The target is Barstar (barnase inhibitor) from Microlunatus: MSGLRGGVRRVLGPAEEVGALLAEDGWDVGLVPRAGDDAALWDGLTSALALPGWFGRNLDALEEALHDLERPTALVVAAWWAYATARPDRWASLLELLTGRSAEEPPLLVVLAD

The starting nanobody, numbered sequentially along its chain, is: QVQLVESGGGLVQAGGSLRLSCTASGYTDEIDLLAWYRQAPGKERELVAAIADFGSTKYADSVKGRFTISRDNTKNTVSLQMDSLKPEDTAVYYCNAMNLEDEEGRVQLFWGQGTQVTVSS

Folding the sequences together gives this model.
């Protein structure tokens, strides 16, 4: 595990640059692009985590997928406030789920890029 | 413990102006995201404008160029200057505050009670 630690962090730098630094540190990096609605959010999560076509695109399915991670994983969420303002209650539920997983092994790091 | 106190709503003629204000009391740290939403009868609540602690703003297309959001981080106050008001701007306007906890990532989400804005033709 090379000392990699999960958690949730907020950063100012561009998401792509943060992702590149995390990859150099040994993380499997998934980039979630700016998402202005639910469809864009679930597309981004599916792509960032390389989820299969049968992925259910809901929080329960995501929780299961996150438990199946086999390597230290970093999710870098670009322009996090776009979805947060579009769906504030759903954003809160998503972030609470991610925070819970970030305390488990293998490490999940969630990076919220402004 | 955090309370959002809204003011500035009312009745105004089309073409007029109103300024809404909202202060988050009971919280001493800078709030990450402040926003105004509105809900007209029979419609879903929609984002009107948002402003982040880092200064970026977002506006609904229907209000761009007419509404201006601003914040005073020292008082955790958000304001919405509404110019060139139209009857379709009639709605209850809600202040919203969102704050992220540091390493826990827990979202604190607070809503105001809403203030009525009515624009007569």
């Amino acid at each position: 595990m090379s000392g990699l630690r999960g958690g949730v962090r907020r950063v100012l730098g561009p998401a792509e640059e943060v992702g590149a630094l995390l990859a150099e540190d040994g993380w499997d990096v998934g980039l979630v692009p700016r998402a202005g609605d639910d469809a864009a959010l679930w597309d981004g999560l599916t792509s960032a985590l390389a989820l299969p076509g049968w992925f259910g695109r809901n929080l329960d399915a995501l929780e299961e997928a996150l438990h199946d991670l086999e390597r230290p994983t970093a999710l870098v969420v670009a322009a996090w406030w776009a979805y947060a303002t579009a769906r504030p209650d759903r954003w809160a539920s998503l972030l609470e789920l991610l925070t819970g997983r970030s305390a488990e092994e293998p490490p999940l790091l969630v990076v919220l890029a402004d | 413990q955090v309370q959002l106190v809204e003011s500035g709503g009312g009745l105004v003629q089309a073409g007029g102006s109103l300024r809404l204000s909202c202060t988050a009391s009971g919280y001493t740290d800078e709030i990450d995201l402040l926003a105004w939403y509105r809900q007209a009868p029979g419609k879903e609540r929609e984002l009107v404008a948002a402003i982040a602690d880092f200064g970026s703003t977002k506006y609904a297309d229907s209000v761009k160029g007419r509404f201006t959001i601003s914040r005073d981080n020292t008082k955790n106050t958000v304001s919405l200057q509404m110019d060139s008001l139209k009857p379709e701007d009639t709605a209850v306007y809600y202040c919203n505050a969102m704050n992220l906890e540091d390493e826990e990532g827990r979202v604190q989400l607070f809503w105001g009670q809403g203030t009525q804005v009515t624009v007569s033709s």

All structures and changes in binding described here come from computation, not measurement.

## Mutant 1: F54L, S56N

In the binder's CDR2, Phe54 packs against target Arg10, Trp81 and Asp114, and Ser56 against Trp81. Predicted binding is weaker with these replacements, so the starting design remains the baseline. Asn56 keeps its contact, but Leu54 only grazes target Leu12 and Asp114, suggesting that the ring's broad packing surface is missed.

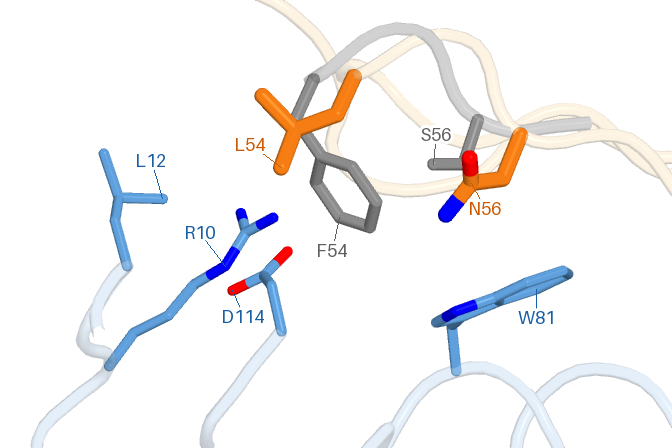
F54L and S56N near target Arg10, Trp81 and Asp114, with old side chains gray, new ones orange and target residues blue. In every panel, a dashed line is a polar contact in that particular model; the text counts only contacts that most of the models share.

## Mutant 2: A50M, D53L, S56G

Binder Ala50 rests on target Thr85, Asp53 forms a salt bridge with target Arg10, and Ser56 touches target Trp81. The combination is predicted to be very harmful. No reliable bound structure emerges, so there are no new contacts to explain why.

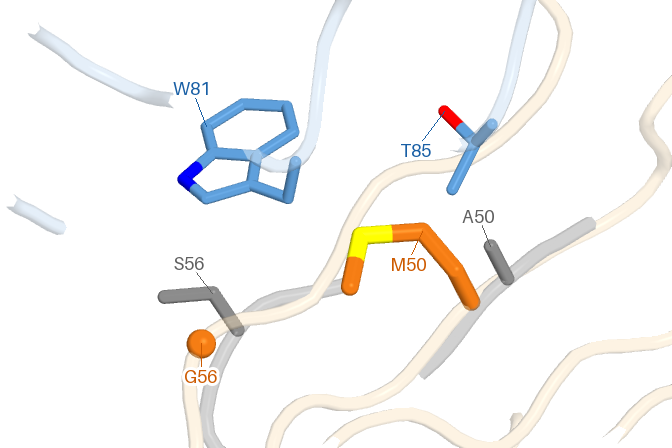
A50M and S56G beside target Trp81 and Thr85.

## Mutant 3: L109F

Leu109, in the binder's CDR3, lies against target Pro88 and Asp89. With phenylalanine here, predicted binding is much weaker. The ring adds target Ala92, and binder Trp111 gains a hydrogen bond to Asp89. However, binder Met98 loses Pro88 and binder Val107 loses Ala92, so the ring may be displacing these neighbors.

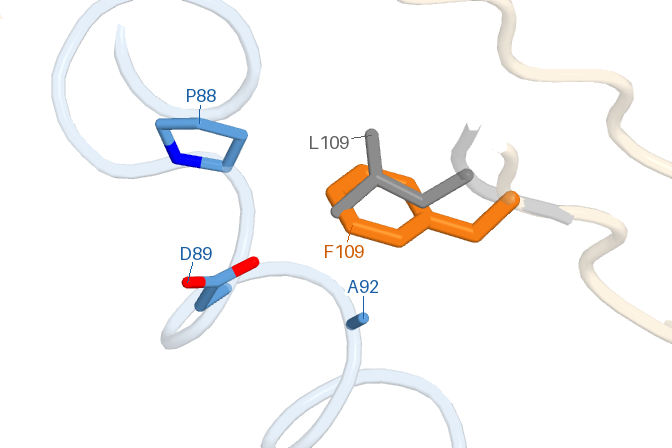
L109F with target Pro88, Asp89 and Ala92.

## Mutant 4: D53Y, K58M, V107I

Binder Asp53 pairs with target Arg10, and Val107 packs on target Ala92 and Leu95. Binder Lys58, though near the like-charged target Arg34, packs on target Trp81 and hydrogen-bonds to Thr85 and the Ala82 backbone. Predicted binding is far weaker, and the complex cannot be modelled confidently. Methionine cannot donate lysine's hydrogen bonds, which is one possible cause.

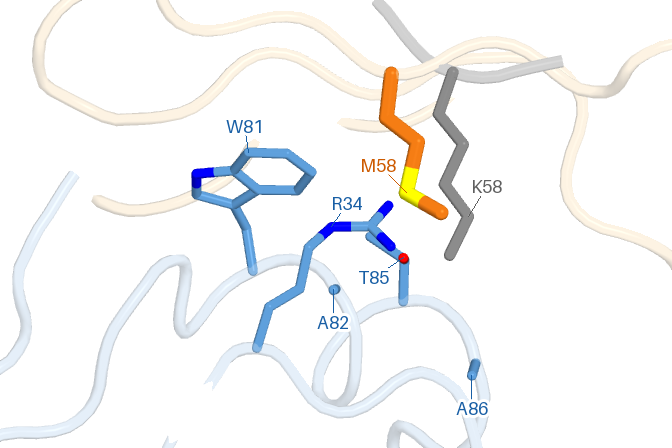
K58M among target Arg34, Trp81, Ala82 and Thr85.

## Mutant 5: E103Y, G105V, L109E

In CDR3, Glu103 brushes target Val8 and Arg9, Gly105 brushes target Thr99, and Leu109 covers target Pro88 and Asp89. These replacements are predicted to be very harmful, leaving the binder's placement uncertain. A glutamate beside the target's Asp89 could be repelled, although that remains untested on its own.

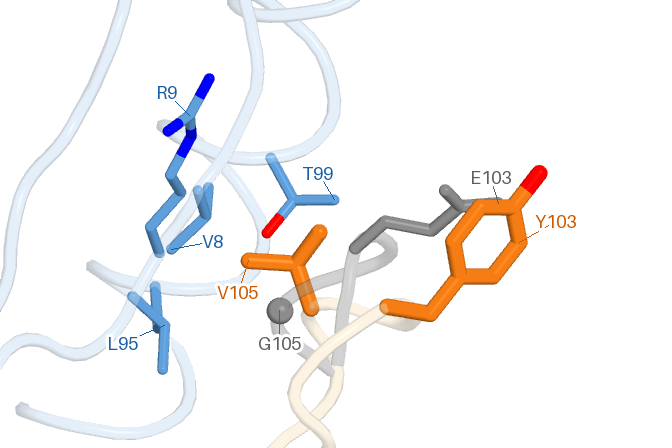
G105V and E103Y near target Val8, Arg9 and Thr99.

## Mutant 6: E101D, V107P

Binder Glu101 has no consistent target contact, while Val107 sits against target Ala92 and Leu95. The mutant's predicted binding is weaker. Asp101 stays clear of the target and Pro107 keeps both partners, so contacts do not explain the loss. Proline may constrain the loop unfavorably.

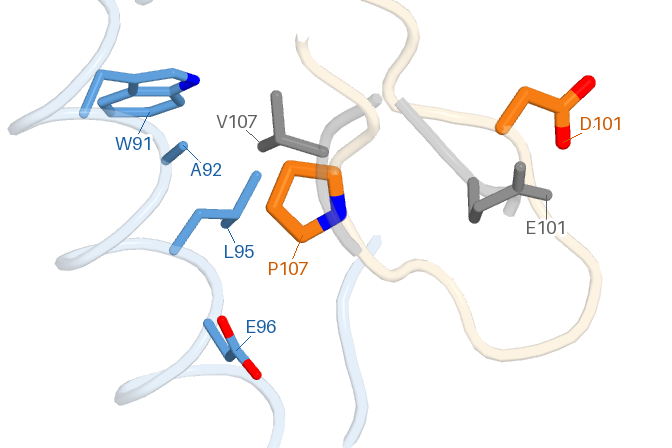
V107P and E101D, with target Ala92 and Leu95.

## Mutant 7: L33F

Leu33, in CDR1, packs against target Trp81 and Thr85. Enlarging it to phenylalanine is predicted to be very harmful. The ring touches target Trp80 and Trp81 but leaves Thr85, and binder Lys58 loses its hydrogen bond to that threonine. The bulkier side chain probably disturbs the fit around Thr85.

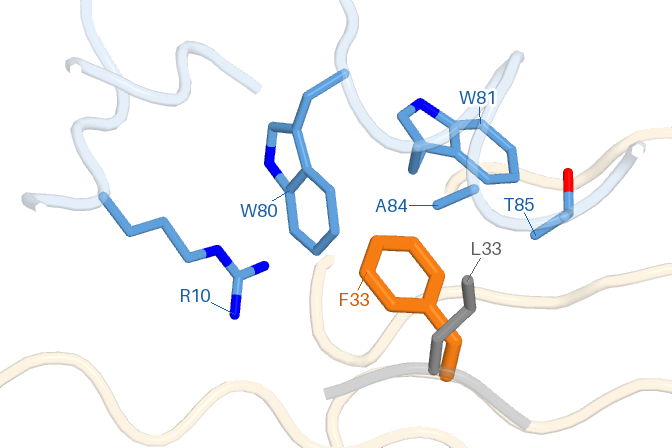
L33F beside target Trp80, Trp81 and Thr85.

## Mutant 8: F54S, S56E, D102N

Binder Phe54 spans target Arg10, Trp81 and Asp114, Ser56 meets target Trp81, and Asp102 just reaches target Val8. Predicted binding comes out weaker. Glu56 retains Trp81 and Asn102 only skims target Val8, Arg9 and Arg10, while Ser54 has no lasting contact. As in mutant 1, lost ring packing may contribute.

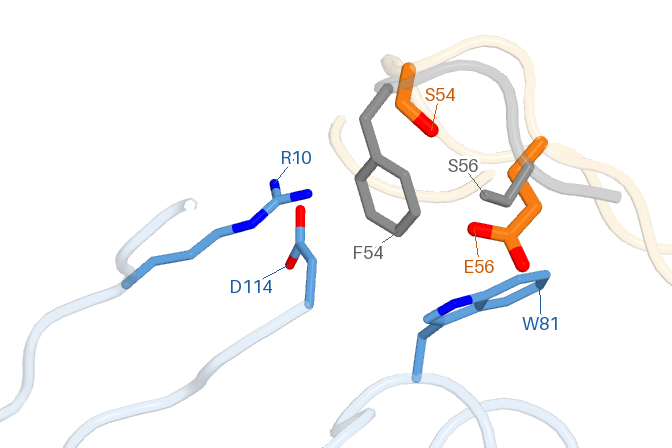
F54S and S56E near target Arg10, Trp81 and Asp114.

## Mutant 9: D102E

Asp102, in CDR3, makes only slight contact with target Val8. With glutamate, predicted binding is stronger, and this mutant becomes the baseline. Glu102 packs on target Arg10 and hydrogen-bonds to its backbone, so the extra methylene likely supplies the reach needed for that strand. Binder Leu100 also shifts from target Trp80 to Arg10, binder Val107 gains target Trp91, and binder Leu33 loses target Thr85.

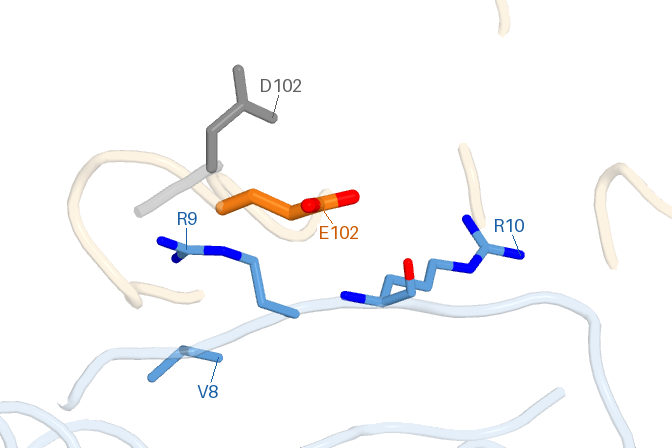
D102E alongside target Val8, Arg9 and Arg10.

## Mutant 10: A50T, T57L

Binder Ala50 contacts target Thr85, and Thr57 grazes target Trp81. Together the replacements are predicted to be very harmful. Thr50 keeps Thr85, but Leu57 makes no stable contact. Binder Lys58 loses its hydrogen bonds to target Ala82 and Thr85, and binder Tyr37 leaves target Pro88. A branched residue at 50 may crowd this patch.

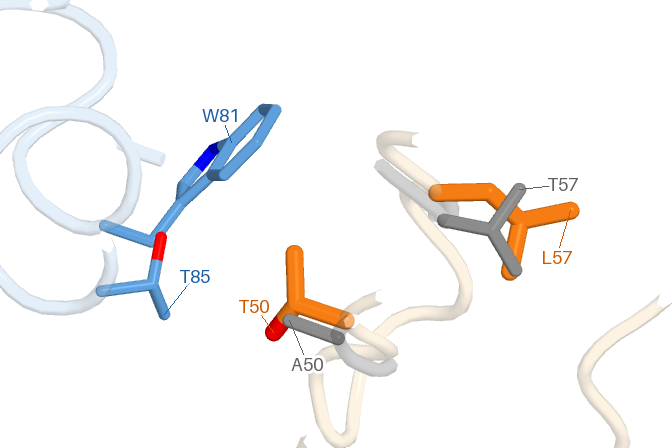
A50T and T57L near target Trp81 and Thr85.

## Mutant 11: L33M, S56W

In the baseline, binder Leu33 touches target Trp80 and Trp81, and Ser56 touches Trp81. Predicted binding is weaker for this pair. Both new side chains pack on target Trp81 and Thr85, while binder Lys58 loses Trp81 and its hydrogen bonds to Ala82 and Thr85. The new packing seems to come at the lysine's expense.

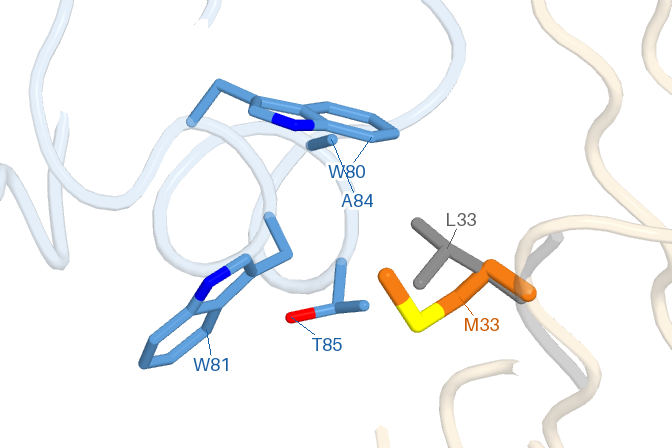
L33M with target Trp80, Trp81 and Thr85.

## Mutant 12: L109V

Binder Leu109 packs against target Pro88 and Asp89. Shortening it to valine makes predicted binding much weaker. Val109 hardly reaches those residues or target Ala92, so this position apparently needs a longer side chain.

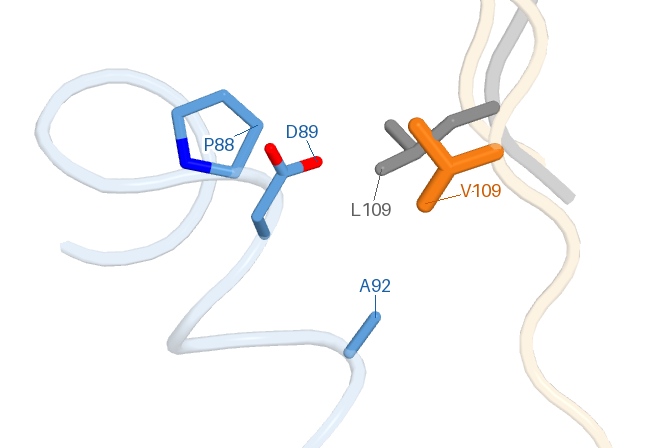
L109V opposite target Pro88, Asp89 and Ala92.

## Mutant 13: A52F, M98I

Binder Ala52 lightly touches target Trp81, and Met98 lies against target Ala84, Pro88 and Trp91. The pair is predicted to be very harmful. Ile98 loses Pro88. Phe52 packs on Trp81, but binder Phe54 and Ser56 lose that tryptophan and Ala50 loses target Thr85, suggesting that the new ring pushes its CDR2 neighbors away.

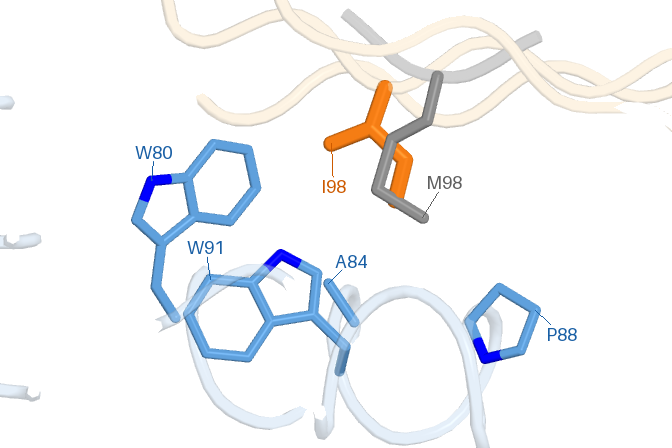
M98I among target Ala84, Pro88 and Trp91.

## Mutant 14: S56R, M98F, L109F

Binder Ser56 contacts target Trp81, Met98 contacts target Ala84, Pro88 and Trp91, and Leu109 contacts target Pro88 and Asp89. Predicted binding is stronger, and all three replacements enter the baseline.

Arg56 keeps Trp81 and forms a salt bridge with target Asp114, while binder Phe54 moves to target Leu12. Phe98 settles against a hydrophobic patch of target Trp80, Trp91 and Leu95, and Phe109 covers Pro88, Asp89 and Ala92. L109F alone is predicted to be very harmful, so context matters. Perhaps Phe98, lying away from Pro88, leaves room for the second ring, though no mutant isolates that pairing.

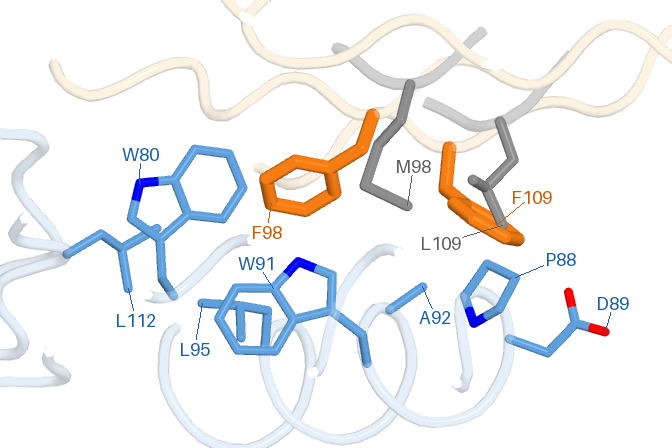
M98F and L109F with target Trp80, Pro88, Asp89, Trp91, Ala92 and Leu95.

## Mutant 15: D32E, D53I, F54P

Binder Asp32 and Asp53 both form salt bridges with target Arg10, and Phe54 now rests on target Leu12. The set is predicted to be harmless but no help, so the baseline stands. Glu32 keeps its salt bridge and adds packing on Arg10, whereas Ile53 and Pro54 merely brush Leu12. Asp53 and Phe54 thus appear dispensable here, possibly because Glu32 compensates.

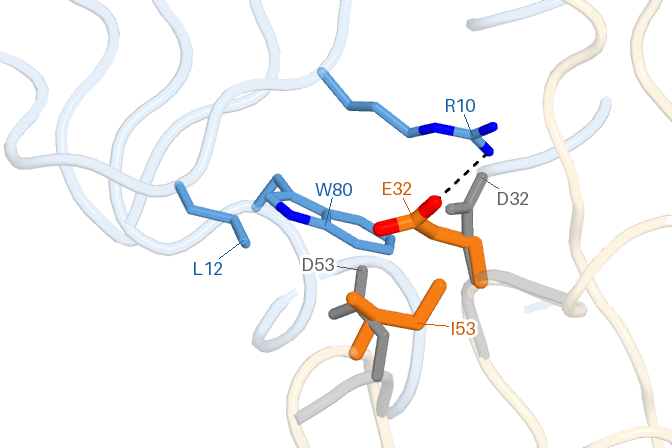
D32E and D53I near target Arg10 and Leu12.

## Mutant 16: E102W

Binder Glu102 packs on target Arg9 and Arg10 and hydrogen-bonds to the Arg10 backbone. Tryptophan is predicted to be harmful. It finds no steady partner, which suggests that this site needs a hydrogen-bond acceptor with enough reach, rather than bulk.

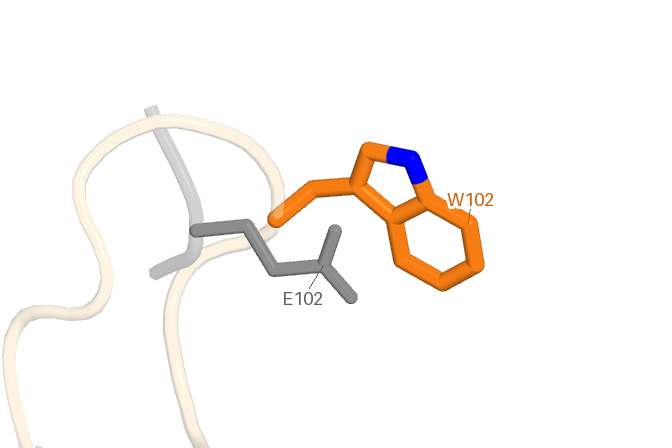
E102W with the old binder laid onto the new pose, and no target residue close enough to draw.

## Mutant 17: A52L, G105N

Binder Ala52 now packs on target Trp81, and Gly105 scarcely touches target Thr99. The pair is predicted to be helpful and joins the baseline. Leu52 reaches both target Trp80 and Trp81. Asn105 packs on Thr99 and hydrogen-bonds to its backbone and to target Ser102. Each suits its surroundings, a hydrocarbon against rings and an amide against polar groups, so either or both could account for the gain.

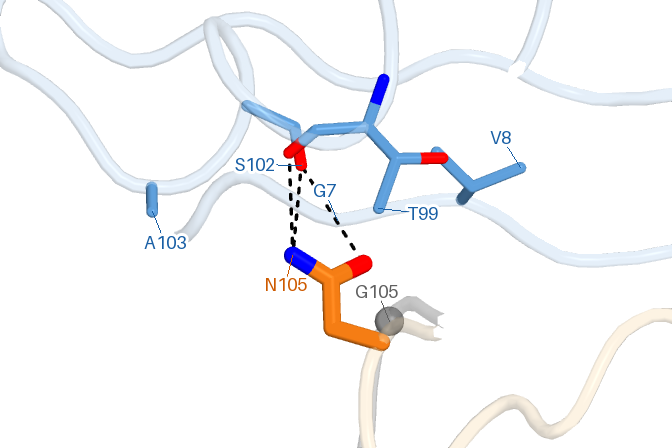
G105N beside target Thr99 and Ser102.

## Mutant 18: A50N, K58N, L100A

Binder Ala50 and Lys58 touch target Trp81, Lys58 also hydrogen-bonds to target Thr85, and Leu100 packs on target Val8 and Arg9. Predicted binding is far weaker. Asn50 moves to Thr85, Asn58 keeps Trp81 without the hydrogen bond, and Ala100 only grazes Val8. Shortening two contacting side chains probably loosens the interface.

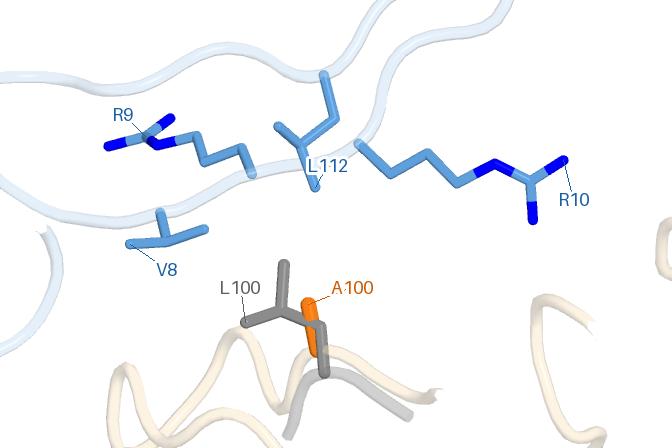
L100A near target Val8, Arg9 and Arg10.

## What the predictions favor

The best design is mutant 17, carrying A52L, S56R, M98F, D102E, G105N and L109F. Its interface is modelled confidently, and its predicted binding is much stronger than the starting design's.

Its sequence is: QVQLVESGGGLVQAGGSLRLSCTASGYTDEIDLLAWYRQAPGKERELVAAILDFGRTKYADSVKGRFTISRDNTKNTVSLQMDSLKPEDTAVYYCNAFNLEEEENRVQFFWGQGTQVTVSS

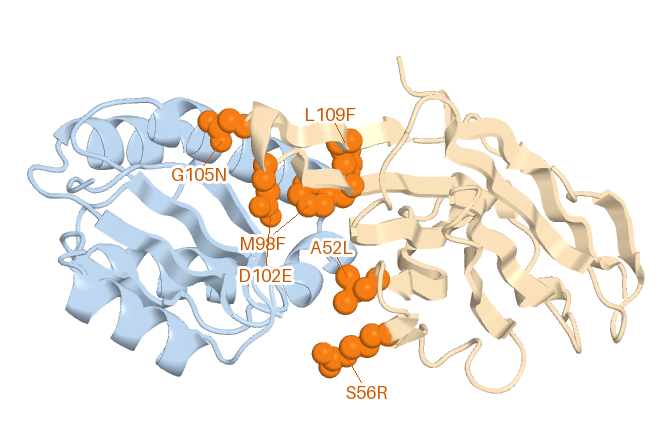
The final complex, with the target pale blue, the binder pale orange and the changed side chains as orange spheres.

The predictions favor fitted hydrophobic packing on the target's helices. Binder Leu33 and Leu52 cover target Trp80 and Trp81, and Phe98 meets Trp80, Trp91 and Leu95, with Val107 alongside. Binder Phe109 and Trp111 cover target Pro88 and Asp89, although Phe109 is favored only in company with Phe98 and Arg56. Arg56 packs on Trp81, but its salt bridge is absent from the final model.

Polar contacts surround this packing. Target Arg10 suits an acidic residue at binder position 32 and the reach of Glu102, with binder Leu100 packing nearby. Binder Lys58 and Tyr37 hydrogen-bond to target Thr85, and binder Asn105 to target Thr99 and Ser102.

The predictions argue against phenylalanine at binder position 33, tryptophan at 102 and valine at 109. Less certainly, because these changes come in combinations, they disfavor enlarging Ala50, placing a ring at 52 or giving up Lys58's hydrogen bond to target Thr85.